Side-chain replacements in a nanobody against Shewanella RcsF

A methionine, with its flexible, sulfur-containing side chain, lies on one strand of the Rcs stress response protein RcsF from Shewanella, just along from a glutamate. A nanobody was modelled against this protein while a script made replacements, always in the best design so far, here called the parent. Every structure and outcome below reflects a computed view of the interface, and none comes from a laboratory measurement.

Target sequence: MKVAFPVVSLSLLLLSGCSNYTFHSNLDKDEINNYFKPSQVTLYENRMPDAPYTALGMIEGTDCQIDENASPASVANARTDARRKAADKNANGIIMQKCAAIPEPAEGCFTRTLCIGQAIKVSGQ

Starting nanobody: QVQLVESGGGSVQAGGSLRLSCAASGNTAFLLSMGWFRQAPGKEREGVAALQTFDGNTYYADSVKGRFTVSLDNAKNTVYLQMNSLKPEDTALYYCAARHSMDPATMLNPDAYAYWGQGTQVTVSA

Here is the predicted structure of the unmutated complex.
């Protein structure tokens, strides 16, 4: 009865080491790959790929400040969201076209940022 | 600030044609979708036709496919709706709308649009 819950409670007392434990014992390879997959997407800002590529479609990354007391939306977060969406299409790159704050955002955001670009697959990568 | 101004509405007999125009002005650089919506008396507003401004992909309600064509003149920031083979059930107030998203799943969803024109009336008589 107390095997699962006492272990979780004891893990709270060992906060300095608990994240390593959960990483080793139960993570799926697909979950690990999905967690790190956006960082493998190259952003081509003001430059083009050096090798041939296939266009996979336009994508948009966004950030939205939902709570008025939270941090403002940032272009950095919109770039990260764009990488995630490109990775979901099996892209390995994005030709970035524009990022900016949206002056009159649609519902639900106190501030909003947006990045748009072309998701691509660059050959030999 | 984005402003949308519709024009081209009017009255026509069934089988006729009309062309609606919607001029966008202000900060238009991040309008990623533009389109046409309509509302008949006593009905909910519905999507008619829309496009993605960067790649030109178009989306149509089933009821207008083959009869209506949406298009964009990027140089004028103007979206058009060519309406052919008009039917009395096409009678409605037609709105131009725009947004900062290009999500294909919501192209014809009125709740996904941020900017709206005042509307132009289309009346199709039997």
């Amino acid at each position: 009865m107390k095997v699962a819950f006492p272990v979780v409670s004891l893990s709270l007392l060992l906060l300095s080491g608990c994240s390593n434990y959960t990483f080793h014992s139960n993570l799926d390879k697909d979950e690990i790959n999905n967690y790190f997959k956006p960082s493998q997407v190259t952003l081509y800002e003001n430059r083009m790929p050096d090798a041939p590529y296939t266009a996979l479609g336009m994508i948009e990354g966004t950030d939205c400040q939902i709570d008025e007391n939270a941090s403002p939306a940032s272009v950095a977060n919109a770039r990260t969201d764009a990488r995630r969406k490109a990775a979901d299409k099996n892209a390995n790159g994005i030709i970035m076209q524009k990022c900016a704050a949206i002056p009159e955002p649609a519902e639900g955001c106190f501030t909003r940022t947006l990045c748009i670009g072309q998701a691509i697959k660059v050959s030999g990568q | 600030q984005v402003q949308l101004v519709e024009s081209g509405g009017g009255s026509v007999q069934a089988g006729g044609s009309l062309r609606l125009s919607c001029a966008a002005s202000g900060n238009t650089a991040f309008l990623l979708s533009m389109g046409w919506f309509r509302q008949a008396p006593g009905k909910e507003r519905e999507g008619v036709a829309a496009l993605q401004t960067f790649d030109g992909n178009t989306y149509y309600a089933d009821s207008v496919k083959g009869r209506f064509t949406v298009s964009l003149d990027n140089a004028k920031n103007t979206v058009y709706l060519q309406m052919n083979s008009l039917k009395p059930e096409d009678t409605a107030l037609y709105y131009c709308a725009a947004r900062h998203s290009m999500d294909p799943a919501t192209m014809l969803n009125p709740d996904a649009y941020a900017y709206w024109g005042q509307g132009t009336q289309v009346t199709v008589s039997a």

Both chains are numbered sequentially, without an antibody numbering scheme. Replaced residues always belong to the binder. The starting design could not be placed on the target with confidence.

Variant 1. Phe30 in CDR1 was changed to Trp; with the starting pose uncertain, the phenylalanine had no assignable contacts. The predicted outcome was a gain of affinity, and this variant became the parent. The tryptophan lay against the target's Lys98, Ala100, Ile102 and Leu114. Its larger ring probably covered this mostly nonpolar patch well enough to settle the binder in place.

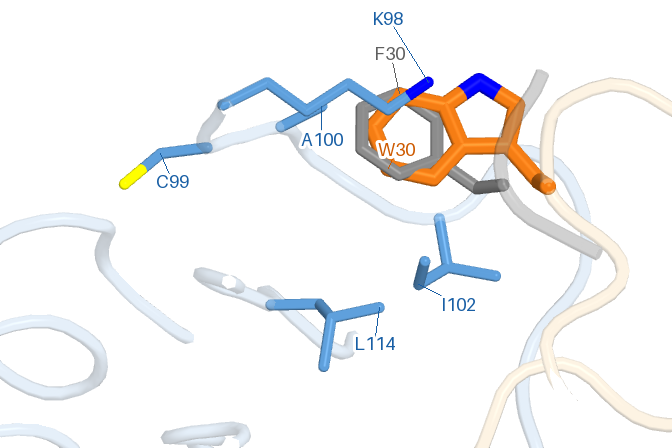
Phe30 to Trp near target Lys98, Cys99, Ala100, Ile102 and Leu114, with the old side chain in gray, the new one in orange and target residues in blue. Dashes in these pictures mark polar contacts in a single prediction; a bond that most other predictions lack is treated as absent in the text.

Variant 2. Asp55 in CDR2, which rested against the target's Met58, was changed to Leu. Here the replacement lowered predicted binding, and the parent was kept. No reliable pose emerged. Leucine might seem a natural partner for methionine, so the contact does not explain the loss; the aspartate may have helped shape its loop.

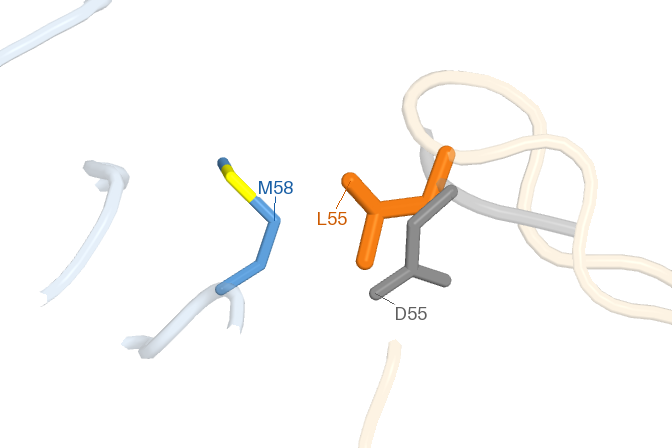
Asp55 to Leu beside target Met58.

Variant 3. Ser101 in CDR3, hydrogen-bonded to the target's Glu60, was changed to Thr. With this replacement, the modelled hold on the target loosened, and the parent stayed. The complex became uncertain. Threonine retains a hydroxyl, but its extra methyl group may have crowded the site or turned that hydroxyl away from the glutamate.

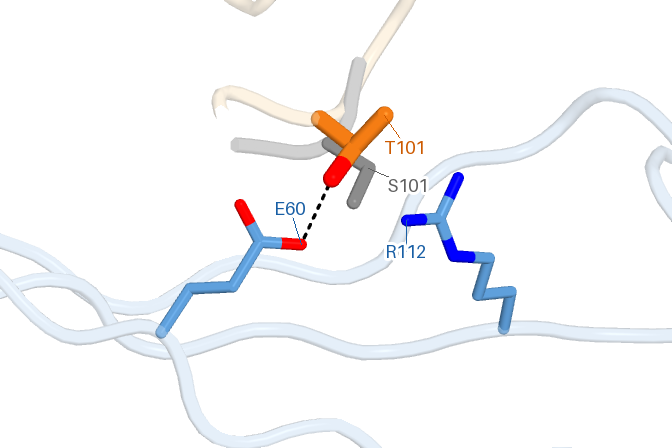
Ser101 to Thr near target Glu60 and Arg112.

Variant 4. Three replacements came together: Ala29 to Thr, Met102 to Val and Tyr115 to Phe. Ala29 had grazed the target's Lys98. Met102 had lain against target Met58 and Glu60, with a backbone hydrogen bond to the latter, while Tyr115 had leaned on target Glu104 and hydrogen-bonded to it. Predicted binding, given these changes, dropped, and none was kept. No dependable pose remained. Valine's shorter reach and the missing tyrosine hydroxyl were both plausible causes, but their effects could not be separated.

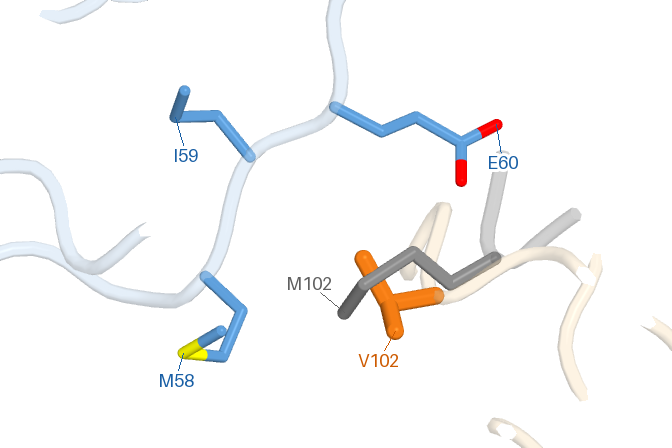
Met102 to Val near target Met58, Ile59 and Glu60.

Variant 5. Asn27 in CDR1, in only light contact with the target's Pro103, was changed to Val. The variant showed poorer predicted binding and was set aside. Its placement was uncertain, and so slight an original contact offers little explanation.

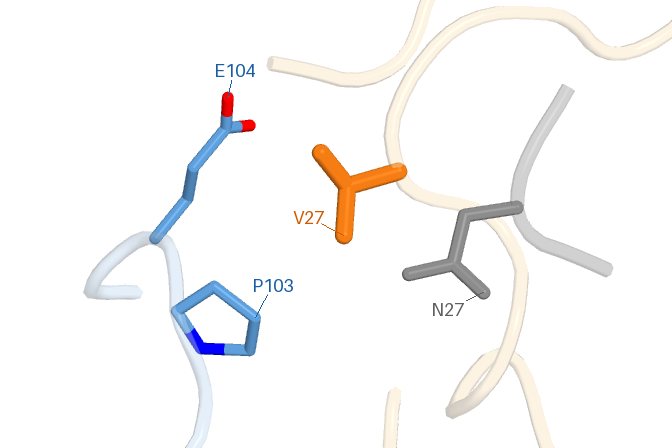
Asn27 to Val near target Pro103 and Glu104.

Variant 6. Phe54 in CDR2, whose ring pressed on the target's Met58, Gln97 and Ile116, was changed to Gly. Introduced into the parent, this replacement produced a large predicted gain in binding and was carried forward. The glycine made no lasting contact, but the pose shifted. The binder's His100 gained backbone hydrogen bonds to target Glu104 and Arg112, and its Ala114 settled against target Pro105, while its Tyr115 let go of Glu104. The bulky ring had probably kept the binder from a better seating. A residue can make several contacts and still be in the way.

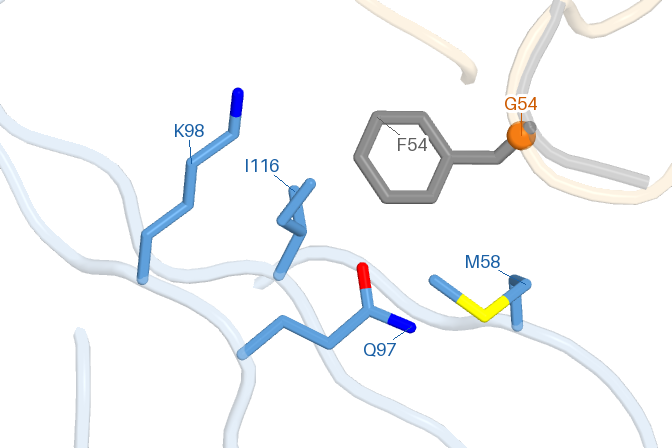
Phe54 to Gly near target Met58, Gln97, Lys98 and Ile116.

Variant 7. Tyr113 in CDR3, which just brushed the target's Ala106, was changed to His. The predicted outcome was essentially no change in affinity, so the parent remained. Histidine brushed the same alanine, suggesting that this peripheral position asked little of either ring.

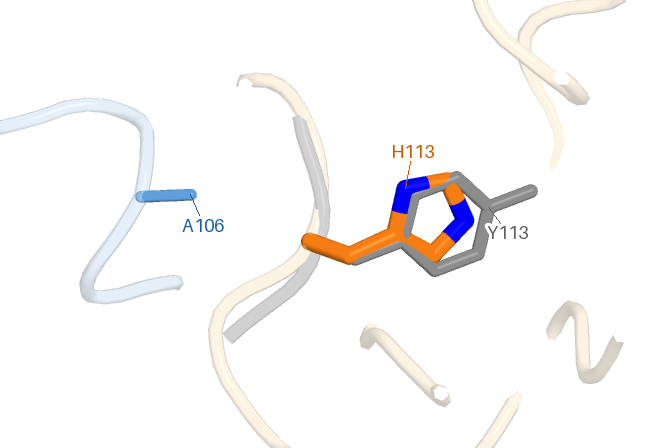
Tyr113 to His beside target Ala106.

Variant 8. Gly54 to Leu and Ala105 to Lys were combined with Tyr113 to His. Neither the glycine nor the alanine had made a persistent contact, and the tyrosine had only skimmed target Ala106. Here the replacements raised predicted binding, and all three entered the parent. Leu54 nestled against the target's Met58 and Ile116, while the binder's Lys105 made no stable contact and its His113 still skimmed Ala106. The binder's Trp30 also reached target Ile116, which its Leu32 left. Leucine may have restored nonpolar packing without the bulk of a ring, although it was never tested alone.

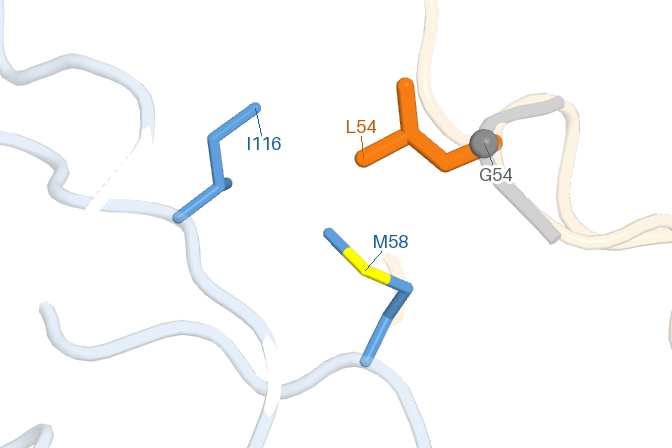
Gly54 to Leu near target Met58 and Ile116.

Variant 9. Met102 in CDR3 was changed to Ala. The methionine had lain across the target's Met58 and Glu60, with a backbone hydrogen bond to Glu60. With this replacement, the modelled hold on the target loosened sharply, and the parent was retained. No trustworthy pose was found. Alanine can make the same backbone bond, so the loss pointed to the packing supplied by the long side chain.

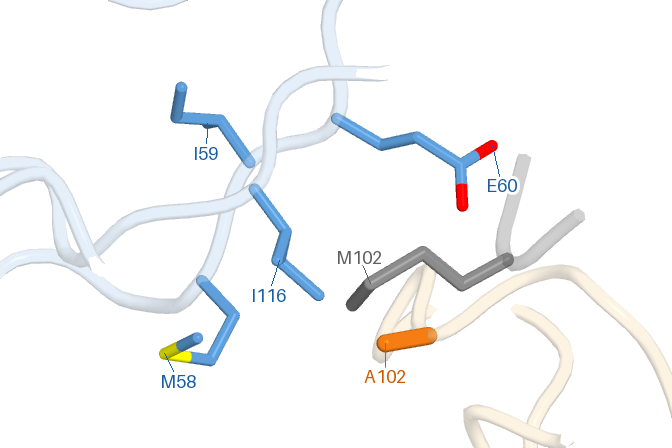
Met102 to Ala near target Met58, Ile59, Glu60 and Ile116.

Variant 10. The replacements were Asp55 to Arg, Met102 to Asn and Asp103 to Asn. Asp55 had rested on target Met58, Met102 had engaged Met58 and Glu60, and Asp103 had lightly touched Glu60. Predicted binding, given this set, dropped steeply, and the variant was discarded. The binder could no longer be placed reliably. A short polar amide was probably a poor substitute for methionine, but the charge reversal at 55 or the change at 103 could also have contributed.

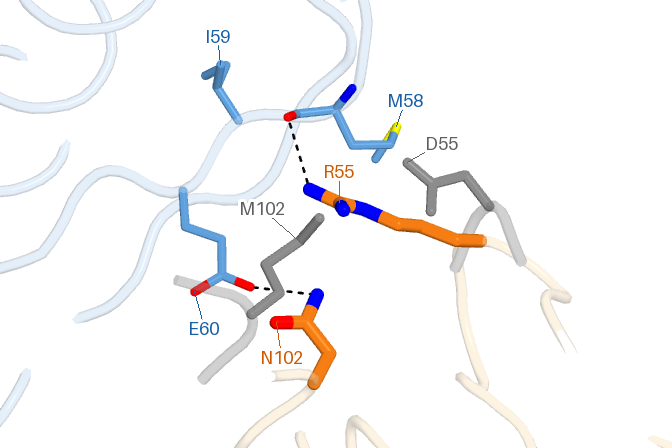
Met102 to Asn and Asp55 to Arg near target Met58, Ile59 and Glu60.

Variant 11. Leu54 to Lys, Arg99 to Lys and Ala114 to Val were made together. Leu54 had sat against the target's Met58 and Ile116, Arg99 had grazed its Glu104, and Ala114 had rested on its Pro105 and Ala106. The variant showed much poorer predicted binding and was not kept. It had no clear pose. A charge on the nonpolar patch or a branched side chain against the proline could each have been costly, but neither was isolated.

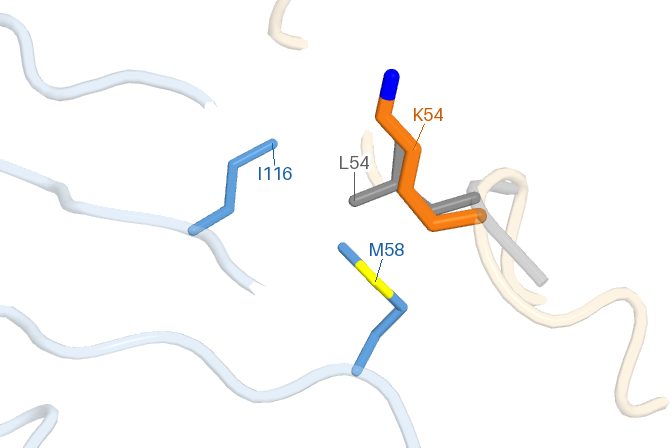
Leu54 to Lys near target Met58 and Ile116.

Variant 12. Arg99 in CDR3, in marginal contact with the target's Glu104, was changed to His. Introduced into the parent, this replacement produced a large predicted loss in binding and was dropped. The histidine hydrogen-bonded to target Glu107. The binder's Ala29 gained a backbone hydrogen bond to target Lys98, and its Trp30 and Leu32 reached target Cys99 and Ile116, respectively. However, the binder's His100 lost its backbone bond to Glu104, and its Ala114 left target Pro105 and Ala106. The new contacts apparently could not make up for this weakened CDR3 grip.

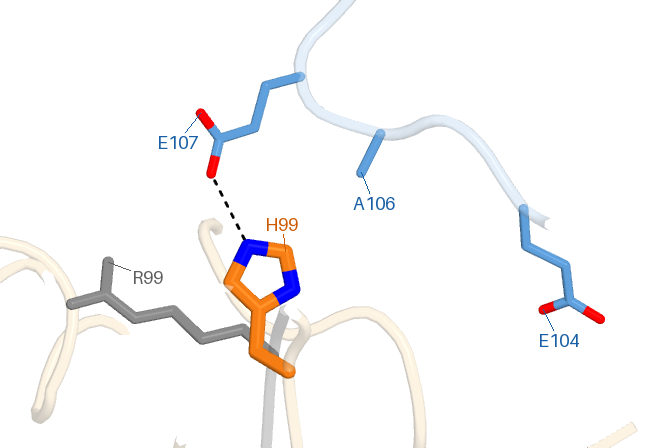
Arg99 to His near target Glu104, Ala106 and Glu107.

Variant 13. Met102, which packed against the target's Met58 and Glu60 and formed a backbone hydrogen bond to Glu60, was changed to Lys. The predicted outcome was a large loss of affinity, leaving the parent in place. No convincing pose was obtained. Lysine is long and could in principle pair with the glutamate, so the position seemed to need nonpolar character as well as reach.

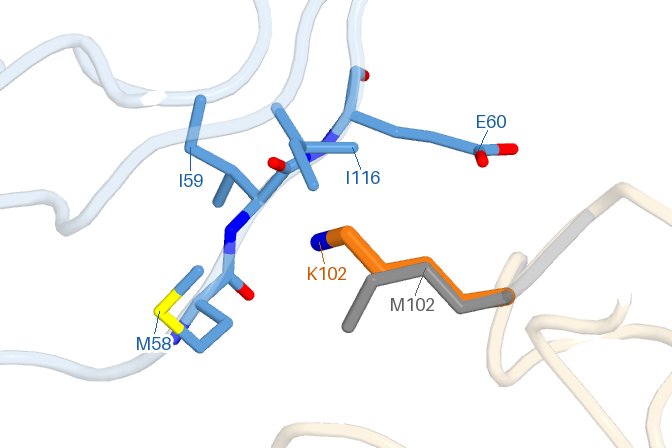
Met102 to Lys, laid onto the parent's pose, near target Met58, Ile59, Glu60 and Ile116.

Variant 14. Leu32 in CDR1, which lay against the target's Leu114, was changed to Gln. Here the replacement greatly lowered predicted binding, and the parent stood. The pose became unreliable. Burying an amide against leucine probably cost it its hydrogen bonds to water and offered no partner in return.

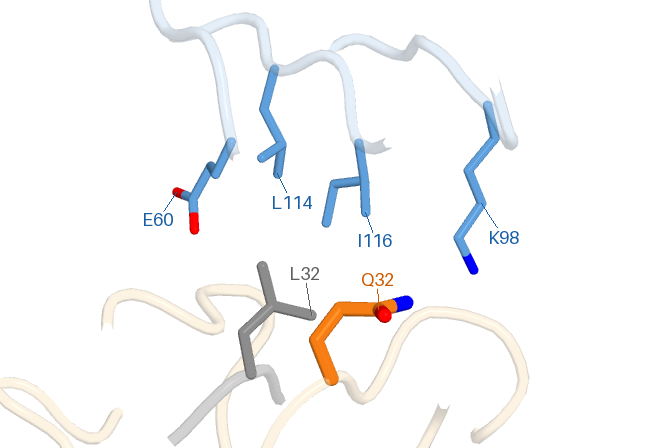
Leu32 to Gln near target Glu60, Lys98, Leu114 and Ile116.

Variant 15. Trp30, spread over the target's Lys98, Ala100, Ile102, Leu114 and Ile116, was changed to Leu. With this replacement, the modelled hold on the target loosened greatly, so the tryptophan stayed. The leucine reached only target Leu114. The binder's Leu32 picked up target Glu60 and Ile116, but its His100 lost the backbone bond to Glu104, and its Ala114 lost Pro105 and Ala106. Nonpolar character alone was evidently insufficient; the broad ring probably also steadied the pose on which CDR3 depended.

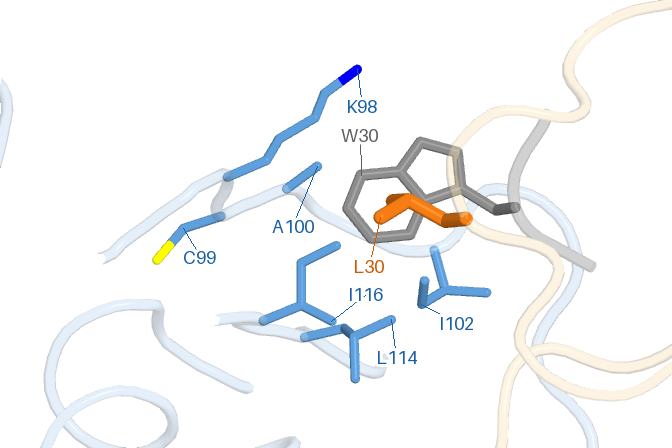
Trp30 to Leu near target Lys98, Cys99, Ala100, Ile102, Leu114 and Ile116.

Variant 16. The replacements were Leu32 to Gly, His100 to Phe and Ala112 to Gly. Leu32 had met the target's Leu114, and Ala112 had just touched its Ala106. His100 had rested on target Ile102, with backbone hydrogen bonds to target Glu104 and Arg112. Predicted binding, given these changes, fell heavily, and none was adopted. The arrangement of the complex was unresolved. Losing the leucine's packing was a plausible cause, consistent with variant 14, although the other replacements may have shared the blame.

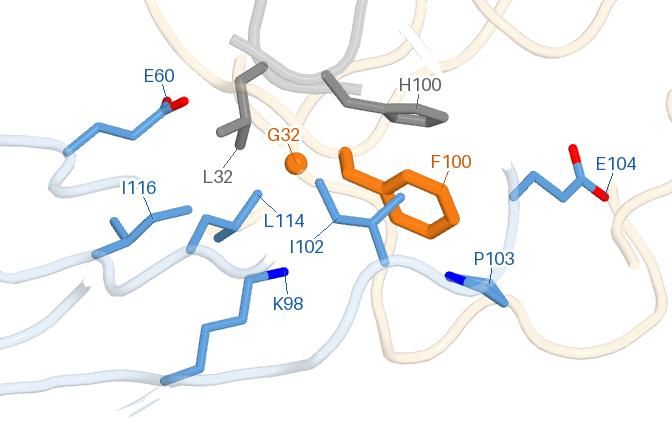
His100 to Phe and Leu32 to Gly near target Glu60, Lys98, Ile102, Pro103, Glu104, Leu114 and Ile116.

Variant 17. Ala114 in CDR3, resting on the target's Pro105 and Ala106, was changed to Gly. The variant showed better predicted binding and became the parent. The glycine formed a backbone hydrogen bond to target Glu104, and the binder's Trp30 added contact with target Cys99. Removing the methyl group probably let the main chain approach or turn toward the glutamate.

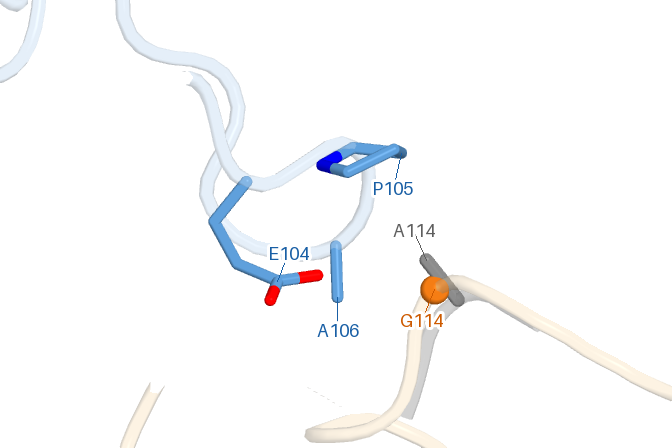
Ala114 to Gly near target Glu104, Pro105 and Ala106.

Variant 17 was the best design overall, with a confidently modelled interface and far better predicted binding than the start. It carried Phe30 to Trp, Phe54 to Leu, Ala105 to Lys, Tyr113 to His and Ala114 to Gly.

Final nanobody: QVQLVESGGGSVQAGGSLRLSCAASGNTAWLLSMGWFRQAPGKEREGVAALQTLDGNTYYADSVKGRFTVSLDNAKNTVYLQMNSLKPEDTALYYCAARHSMDPKTMLNPDAHGYWGQGTQVTVSA

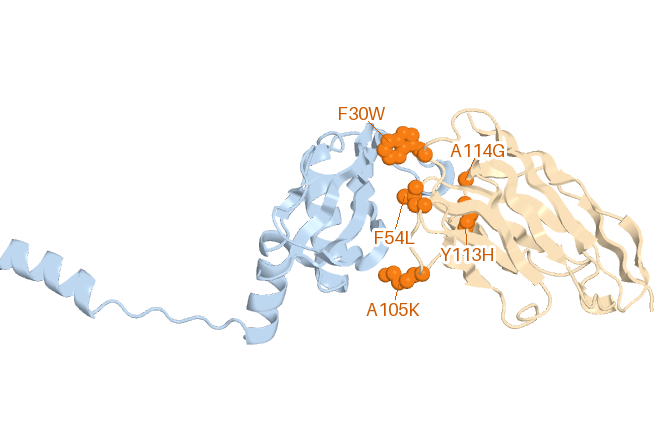
The whole final complex, with the target in pale blue, the binder in pale orange and the side chains that differ from the start as orange spheres.

The predictions favored broad nonpolar cover of the target's strands. Tryptophan at binder position 30 spanned target Lys98, Cys99, Ala100, Ile102, Leu114 and Ile116, with leucine at 32 also meeting Leu114. Around target Met58, they favored a long, uncharged methionine at binder position 102, aspartate at 55, which in the final model hydrogen-bonded to the Met58 backbone, and a side chain smaller than phenylalanine at 54, with leucine in the best design.

The favored polar contacts relied heavily on the backbone. Target Glu60 was held by the binder's small Ser101 and the main chain of Met102. The binder's His100 made backbone bonds to target Glu104 and Arg112 while resting on Ile102, its Gly114 also bonded to Glu104, and its Tyr115 lay against Pro105. Binder positions 105 and 113 appeared to contribute little directly.

The predictions argued against smaller side chains at binder position 30, short or charged ones at 102, a polar one at 32, a bulky ring at 54 and added branching at 101. They also warned against treating lightly touching residues such as the binder's Asn27 and Arg99 as free to change, or accepting new contacts at the expense of the CDR3 hold on target Glu104.